Refining a minibinder against a putative Streptomycetaceae esterase

The binder covered a patch of a putative esterase from Streptomycetaceae made up of a leucine-rich helix, the loop after it and the start of the next helix, with polar residues around the rim. The 73-residue minibinder met this surface with its second helix and its third and fourth strands. Every structure and outcome described here was computed, and none was measured.

Target sequence: MGMVGHSGGGSTALQAMHDDPRIAAAVNMDGQLHFPGPDGRTGVHLTDVAEQGLDRPFLLLGTRADDSGPHQQQPGWDALWKHSTGWHADFTLDGSRHGSYTDAETLLPQLARQGAIAPGTLRNDIGDIRPDRAVLATRTYVAAFFDHWLRGHDTHLLDGPSARFPEMVHQP

Starting binder sequence: SIKIEAESDKYKVEAELERDDPEFRETYEKLKKKAETDPEGQDALLLFLIDYVMENGGELRVEVKNGNTFELR

This is the structural model for those sequences.
């Protein structure tokens, strides 16, 4: 059984895999694994899965926004990376924003074409990446991950950079 | 759950949210007021509601003035 989620759903997918051995592989799309204290205290607190790591495959997909970025730049992702013994990979979708991994990627361009939101507003939420490329790259990488770890079909797409998808920047 | 309705010269949006959150209400009221006089405020309000439903669950329906109706969930 595999899980995929975005933002809080992505963080939850990883935590669920930590807590339930029936979940064999998970994808986290731009979900943070760190937070400030619940009373607004400064400092960084890590989720349980980030502190303990995972012994099964996971895939991290991120953006270049200030509160995102590759595992080297996020405390929670960095801790998960260092503590995990299972297979794992990290890719940044270039030109994207947090919304690029959601149905907003297809909805917001339609709203903009009809004048409901300005083009600048569109870019702030889903970035500069073309919507069709963002959807295609995300679906291809998630499918390749699950094909490998749930179905035993390794295309090697996730081993490093790919000329087919320059938008997916590998983060070793 | 709570029900939200807002309208501008560009759209009418209706949302049903699964929880009542003081931080949501504060942000929503600020953006709604800004949207009354500012096209960028209208954009920010619509985007905030869409993002909130995608993050926290619920339903959202956007009717674009002289355009189509779009739904989430």
């Amino acid at each position: 059984m595999g899980m995929v989620g975005h933002s809080g759903g992505g963080s939850t997918a990883l935590q669920a895999m930590h807590d339930d051995p029936r979940i064999a592989a998970a994808v986290n799309m731009d979900g943070q694994l760190h937070f400030p204290g619940p009373d607004g205290r400064t400092g960084v607190h890590l989720t349980d899965v980030a502190e303990q790591g995972l012994d099964r495959p996971f895939l991290l997909l991120g953006t270049r926004a200030d509160d995102s970025g590759p595992h080297q730049q996020q405390p929670g992702w960095d801790a998960l990376w260092k503590h995990s013994t299972g297979w794992h990979a990290d890719f940044t979708l270039d030109g994207s924003r947090h919304g690029s991994y959601t149905d907003a990627e297809t909805l917001l361009p339609q709203l903009a074409r009809q004048g409901a939101i300005a083009p600048g507003t569109l870019r702030n939420d889903i970035g500069d990446i073309r919507p069709d490329r963002a959807v295609l790259a995300t679906r291809t990488y998630v499918a390749a991950f699950f094909d490998h770890w749930l179905r035993g079909h390794d295309t090697h797409l996730l081993d490093g950079p790919s000329a087919r998808f320059p938008e997916m920047v590998h983060q070793p | 759950s709570i029900k939200i309705e807002a309208e501008s010269d560009k759209y009418k949006v209706e949302a049903e949210l699964e929880r009542d959150d003081p931080e949501f209400r504060e942000t929503y009221e600020k953006l709604k007021k800004k949207a009354e006089t500012d096209p960028e405020g209208q954009d920010a309000l619509l985007l905030f509601l869409i993002d909130y439903v995608m993050e926290n669950g619920g339903e959202l329906r956007v009717e674009v003035k002289n355009g189509n109706t779009f739904e989430l969930r």

Each step changed the running best, at first the starting design, and compared the variant with it. The first step was L47V, in the binder's second helix, where Leu47 lay against the target's Leu108, Thr121 and Asp125. The variant behaved as an improved binder in the prediction and became the running best. Val47 kept Leu108 and Asp125 and exchanged Thr121 for Ile117, while the binder's Ile50 gained contact with the target's Leu108. A shorter hydrophobic side chain probably let the helix settle more snugly.

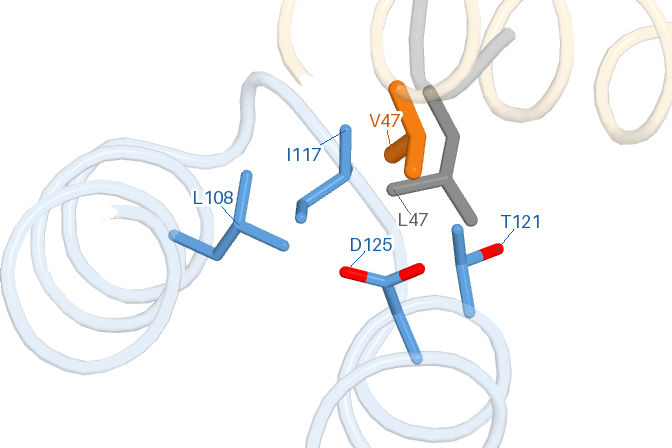
L47V beside target Leu108, Ile117, Thr121 and Asp125, with the old side chain gray, the new one orange and the target's residues blue. In every panel, a dashed line is a polar contact in that particular model; some don't hold up in repeat predictions, and the text doesn't count them.

E55L altered a residue of the same helix that only grazed the target's His6, Ser7 and His98. Its predicted binding was judged worse, so Glu55 stayed. Leu55 still brushed His6 and Ser7, and the binder's Leu72 lost its contact with the target's Leu107. This polar rim may suit a side chain that can accept hydrogen bonds, as Glu55 had done from Ser7 in the starting design.

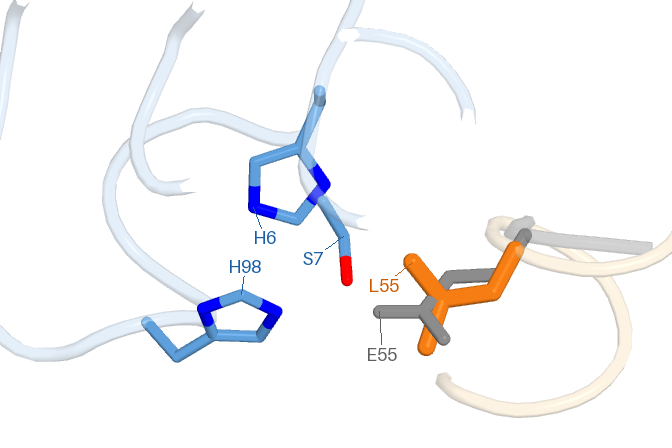
E55L with target His6, Ser7 and His98.

D43S replaced a second-helix aspartate that rested on the target's Ile117 and Thr121 and hydrogen-bonded to Thr121 and the backbone of Ala118. The computed verdict was strongly beneficial, and the substitution was carried forward. Ser43 kept all of these contacts except the hydrogen bond to Thr121. The binder's Leu46 now reached Ile117, Val47 reached Thr121 and Asn68 gained a hydrogen bond to the target's Gln114, although Lys10 drew back from its Ala116. Serine probably satisfied the loop backbone with less bulk and without the cost of partly burying a charge.

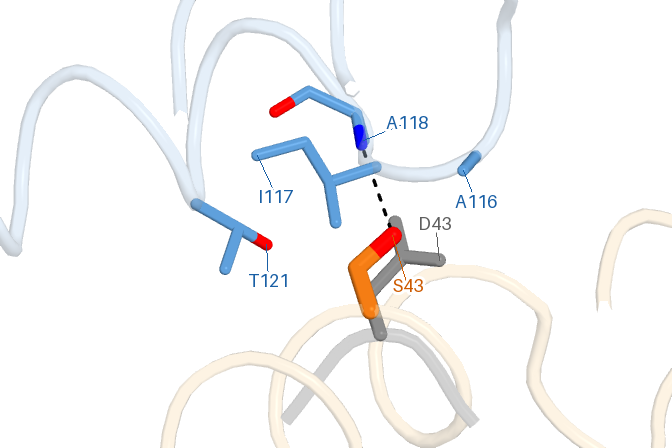
D43S with target Ala116, Ile117, Ala118 and Thr121.

E59T fell in the binder's third strand, where Glu59 had no lasting contact with the target. The variant was predicted to be about equivalent to the running best and was not kept. Thr59 also stayed clear of the target, which likely explains the indifference.

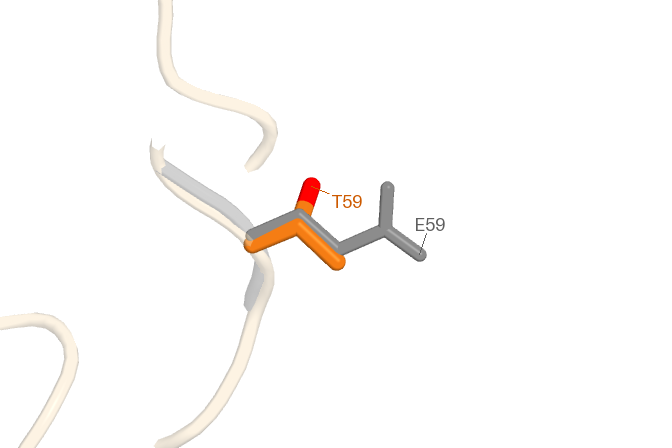
E59T, with no target residue near enough to be drawn.

The next step combined M54L and N68D. Met54, in the second helix, lay on the target's Asp103 and Ala104. Asn68, in the fourth strand, leaned on the target's Gln114 and hydrogen-bonded to it, including through the backbone. Predicted binding was judged better, and both substitutions entered the running best. Leu54 and Asp68 made the same contacts as their predecessors, so the contacts did not explain the gain, and this step alone could not assign it to either.

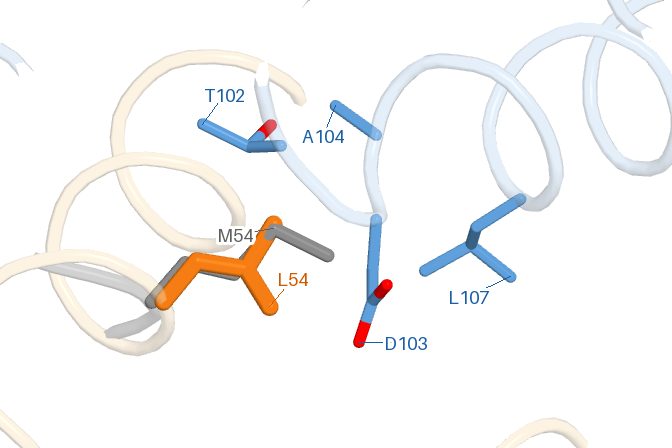
M54L with target Thr102, Asp103, Ala104 and Leu107.

L46M and E55F came together in the second helix. Leu46 had touched the target's Ile117, and Glu55 was by now hydrogen-bonded to its His6. The modelled effect was strongly detrimental, and neither was retained. Met46 reached Ala116 as well as Ile117, and Phe55 lay against His6, His98 and Thr102 without the hydrogen bond. Meanwhile the binder's Val62 and Val64 lost their contacts with the target's Leu111 and Gln114, respectively. New packing on the helix side may have come at the strands' expense. The result agreed with E55L in disfavoring a hydrophobic residue at 55, but Met46 could have shared the blame.

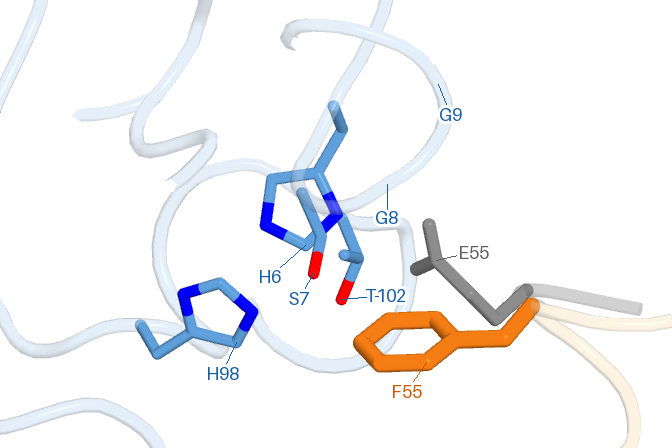
E55F with target His6, Ser7, Gly8, Gly9, His98 and Thr102.

S43Y changed the serine that sat against the target's Ile117 and Thr121 and bonded to the Ala118 backbone. The variant was modelled as a severely compromised binder, so Ser43 remained. Tyr43 touched Ala116 and Ile117 but lost Thr121 and the hydrogen bond, and the binder's Val62 came off the target's Leu111. The ring was probably too large for a site where serine had also outdone aspartate.

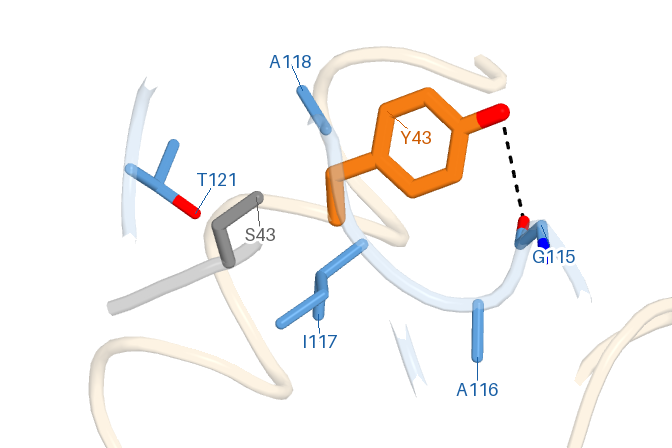
S43Y with target Gly115, Ala116, Ile117, Ala118 and Thr121.

E40I replaced a second-helix glutamate that made only glancing contact with the target's Thr121. Predicted binding was judged far worse, and the variant was dropped. It could not be placed on the target with any confidence, so there were no new contacts to read. Isoleucine branches close to the backbone and may have disturbed this part of the helix, but that is conjecture.

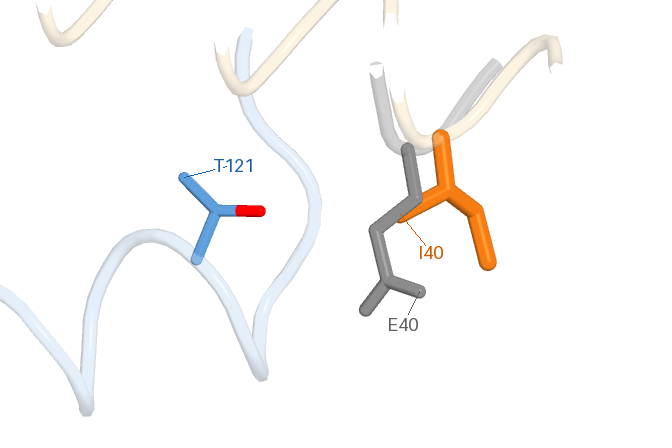
E40I near target Thr121, with the variant overlaid on the earlier design's pose.

E40A changed the same glutamate at the fringe of the target's Thr121. The computed verdict was inconsequential, and Glu40 stayed. Ala40 skimmed Thr121 just as lightly. The charge therefore seemed dispensable, which suggested that the trouble with isoleucine lay in its shape or hydrophobic bulk. Glutamate and alanine both sit comfortably in helices.

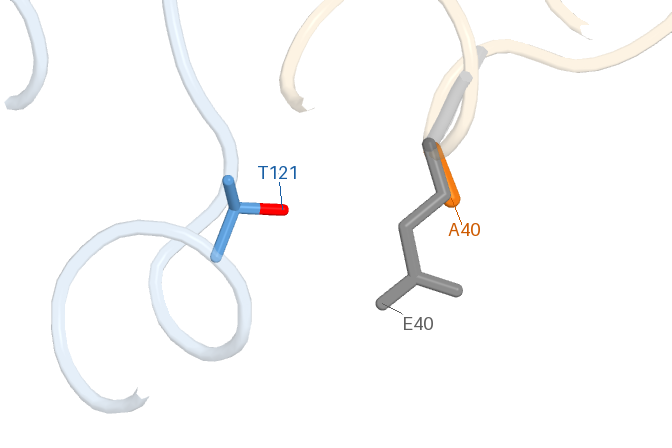
E40A near target Thr121.

L54K put a positive charge in place of the binder leucine that covered the target's Asp103 and Ala104. The variant behaved as a badly compromised binder in the prediction and was discarded. Lys54 formed a salt bridge with Asp103 but left Ala104, and the binder lost both the Glu55 hydrogen bond to His6 and the Val62 contact with Leu111. An ion pair, which must compete with water, apparently could not replace the nonpolar cover that methionine and leucine gave Ala104.

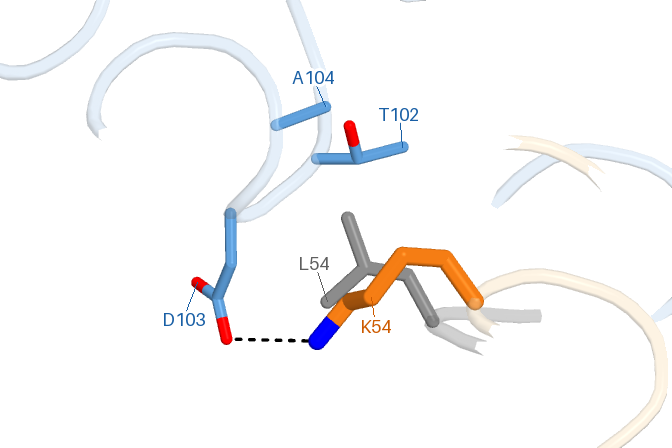
L54K with target Thr102, Asp103 and Ala104.

Y28F removed a hydroxyl group from the binder's first helix, where Tyr28 had no persistent contact with the target. Predicted binding was judged about equivalent, and the running best was unchanged. Phe28 made no steady contact either, and the retained ring presumably filled the same role within the binder.

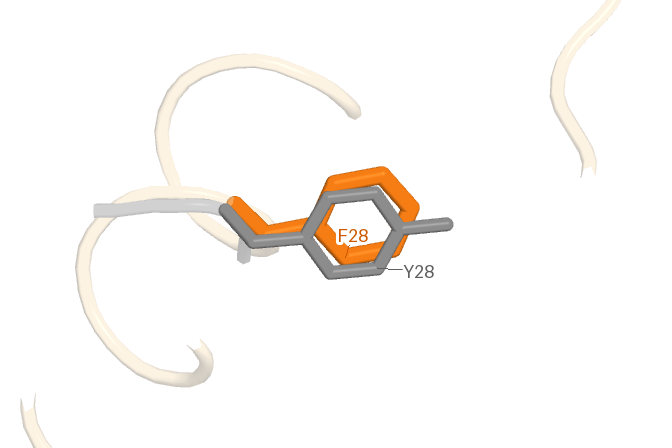
Y28F, with no target residue within drawing range.

V62Y and V64S were made together in the third strand. Val62 had rested on the target's Leu111, and Val64 on its Gln114 and Ala116. The modelled effect was detrimental, so both valines stayed. Tyr62 kept Leu111, reached Ala116 and hydrogen-bonded to Gln114, whereas Ser64 hardly met Gln114. The binder's Asp68 lost its hydrogen bonds to Gln114, and its Ile50 lost the target's Leu107. Crowding by tyrosine, lost packing from serine, or both could have been responsible.

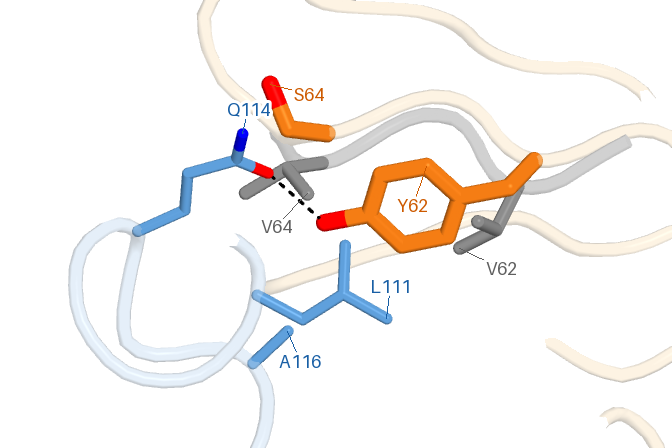
V62Y and V64S with target Leu111, Gln114 and Ala116.

D68N restored the original residue in the fourth strand, where Asp68 leaned on the target's Gln114 and held it through backbone and other hydrogen bonding. The variant was predicted to bind about as well as the running best, and Asp68 was kept. Asn68 reproduced the same contacts. Because this variant carried M54L without N68D, it pointed to Leu54 as the likely source of the earlier joint gain, perhaps because leucine is less flexible than methionine.

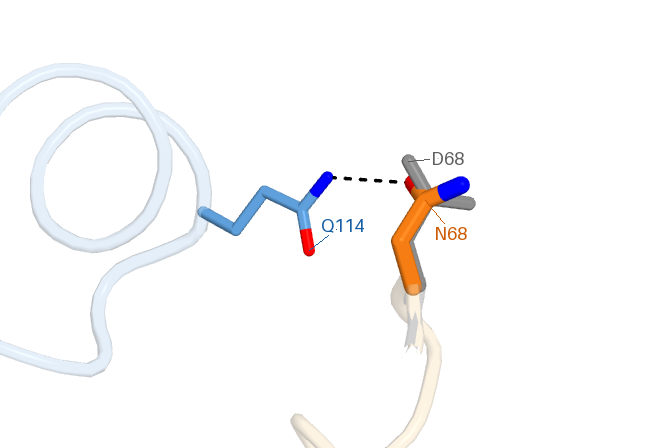
D68N with target Gln114.

V62N changed only the third-strand valine that lay on the target's Leu111. Predicted binding was judged far worse, and the substitution was rejected. Asn62 made no stable contact, the binder shifted on the target, Val64 left Gln114, and Asp68 lost its hydrogen bonds to that residue. A polar amide is a poor partner for leucine, and the nonpolar contact, which even tyrosine had preserved, probably helped hold the strands in place.

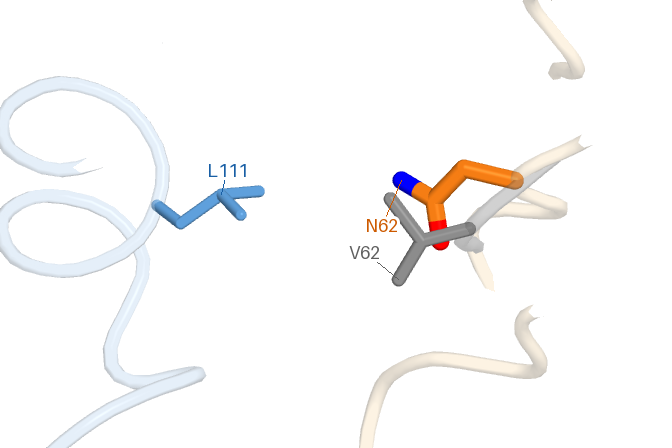
V62N with target Leu111.

K10T shortened a binder loop residue that only brushed the target's Gly115 and Ala116. The computed verdict was inconsequential, and Lys10 remained. Thr10 settled against Gly115, but a small contact at the edge of the site seemed to add little.

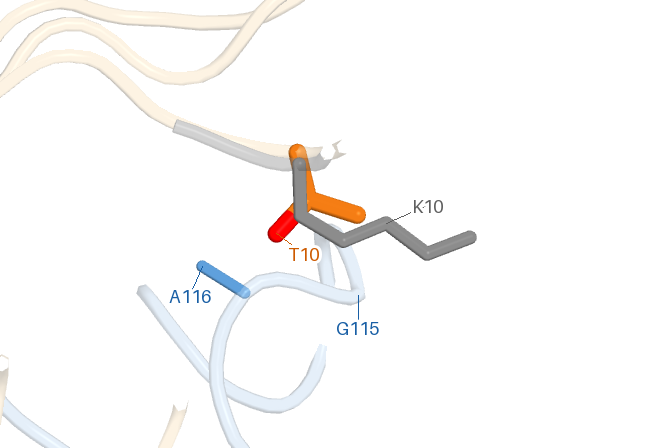
K10T with target Gly115 and Ala116.

F70Y added a hydroxyl group to the fourth-strand ring that spanned the target's Leu107, Gln110, Leu111 and Gln114. In the prediction the variant behaved much like the running best, and it was not adopted. Tyr70 kept the first three contacts and met Gln114 through a hydrogen bond instead of packing. The shared aromatic ring probably did most of the work.

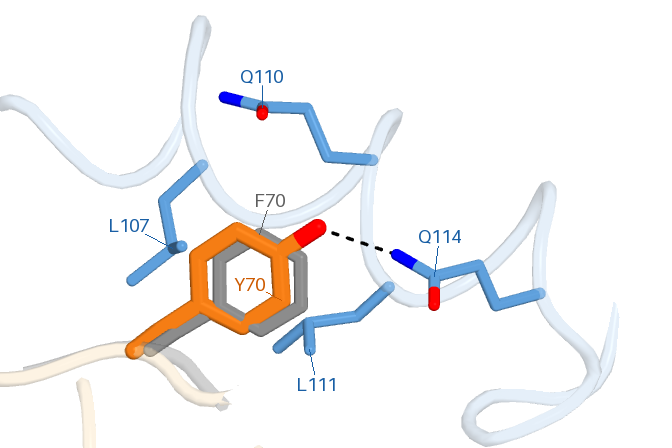
F70Y with target Leu107, Gln110, Leu111 and Gln114.

D68R reversed the charge of the binder residue that lay against the target's Gln114 and hydrogen-bonded to it. Predicted binding was judged about equivalent, so Asp68 stayed. Arg68 kept the packing and the backbone hydrogen bond but lost the additional bond. With aspartate, asparagine and arginine all faring alike, the backbone interaction appeared to matter more than the side chain.

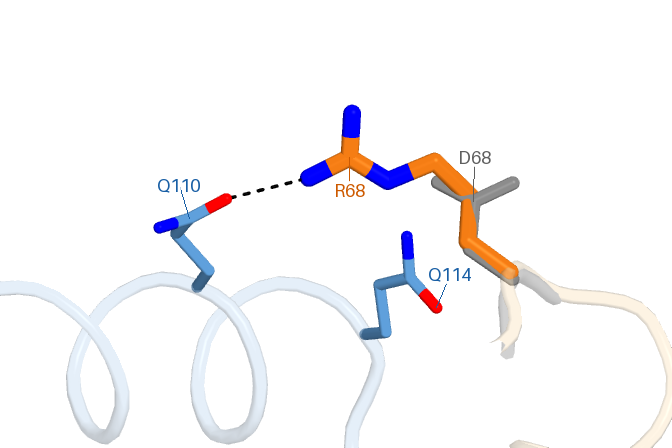
D68R with target Gln110 and Gln114.

The best design overall carried D43S, L47V, M54L and N68D. It was predicted to bind far better than the starting design, and its interface was modelled with confidence.

Final binder sequence: SIKIEAESDKYKVEAELERDDPEFRETYEKLKKKAETDPEGQSALLVFLIDYVLENGGELRVEVKNGDTFELR

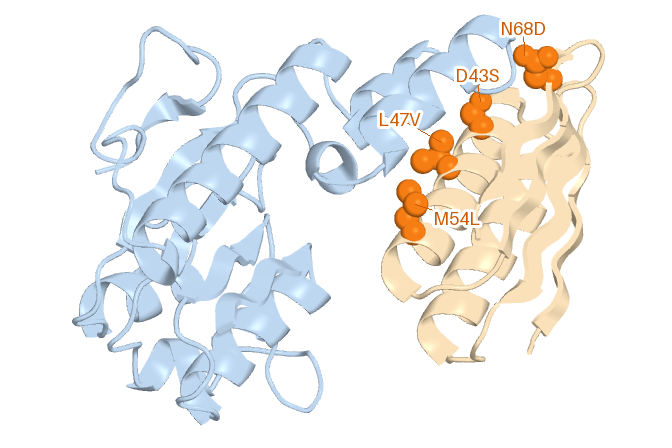
The whole final complex, with the target pale blue, the binder pale orange and the side chains that differ from the start as orange spheres.

The predictions favor a binder that covers the target's Leu107, Leu108, Leu111 and Ile117 with closely fitting nonpolar side chains. In the second helix, that means valine rather than leucine at 47, flanked by Leu46 and Ile50, with leucine at 54 over the target's Asp103 and Ala104. On the strands it means valine at 62 against Leu111 and either phenylalanine or tyrosine at 70, with Val64 and Leu72 completing the cover. The favored polar contacts are a small serine at 43 bonded to the target's Ala118 backbone, glutamate at 55 beside its His6, and a backbone hydrogen bond from position 68 to its Gln114. Binder positions 10, 28, 59 and 68 tolerated the substitutions tried, and the binder's Asp51 remained near the target's like-charged Asp125, untested.

The predictions argue against a bulky ring at 43, isoleucine at 40, lysine at 54, a hydrophobic residue at 55 and asparagine at 62. They also discourage gaining a salt bridge or an extra contact at the cost of the packing on Leu111 or the hold on Gln114.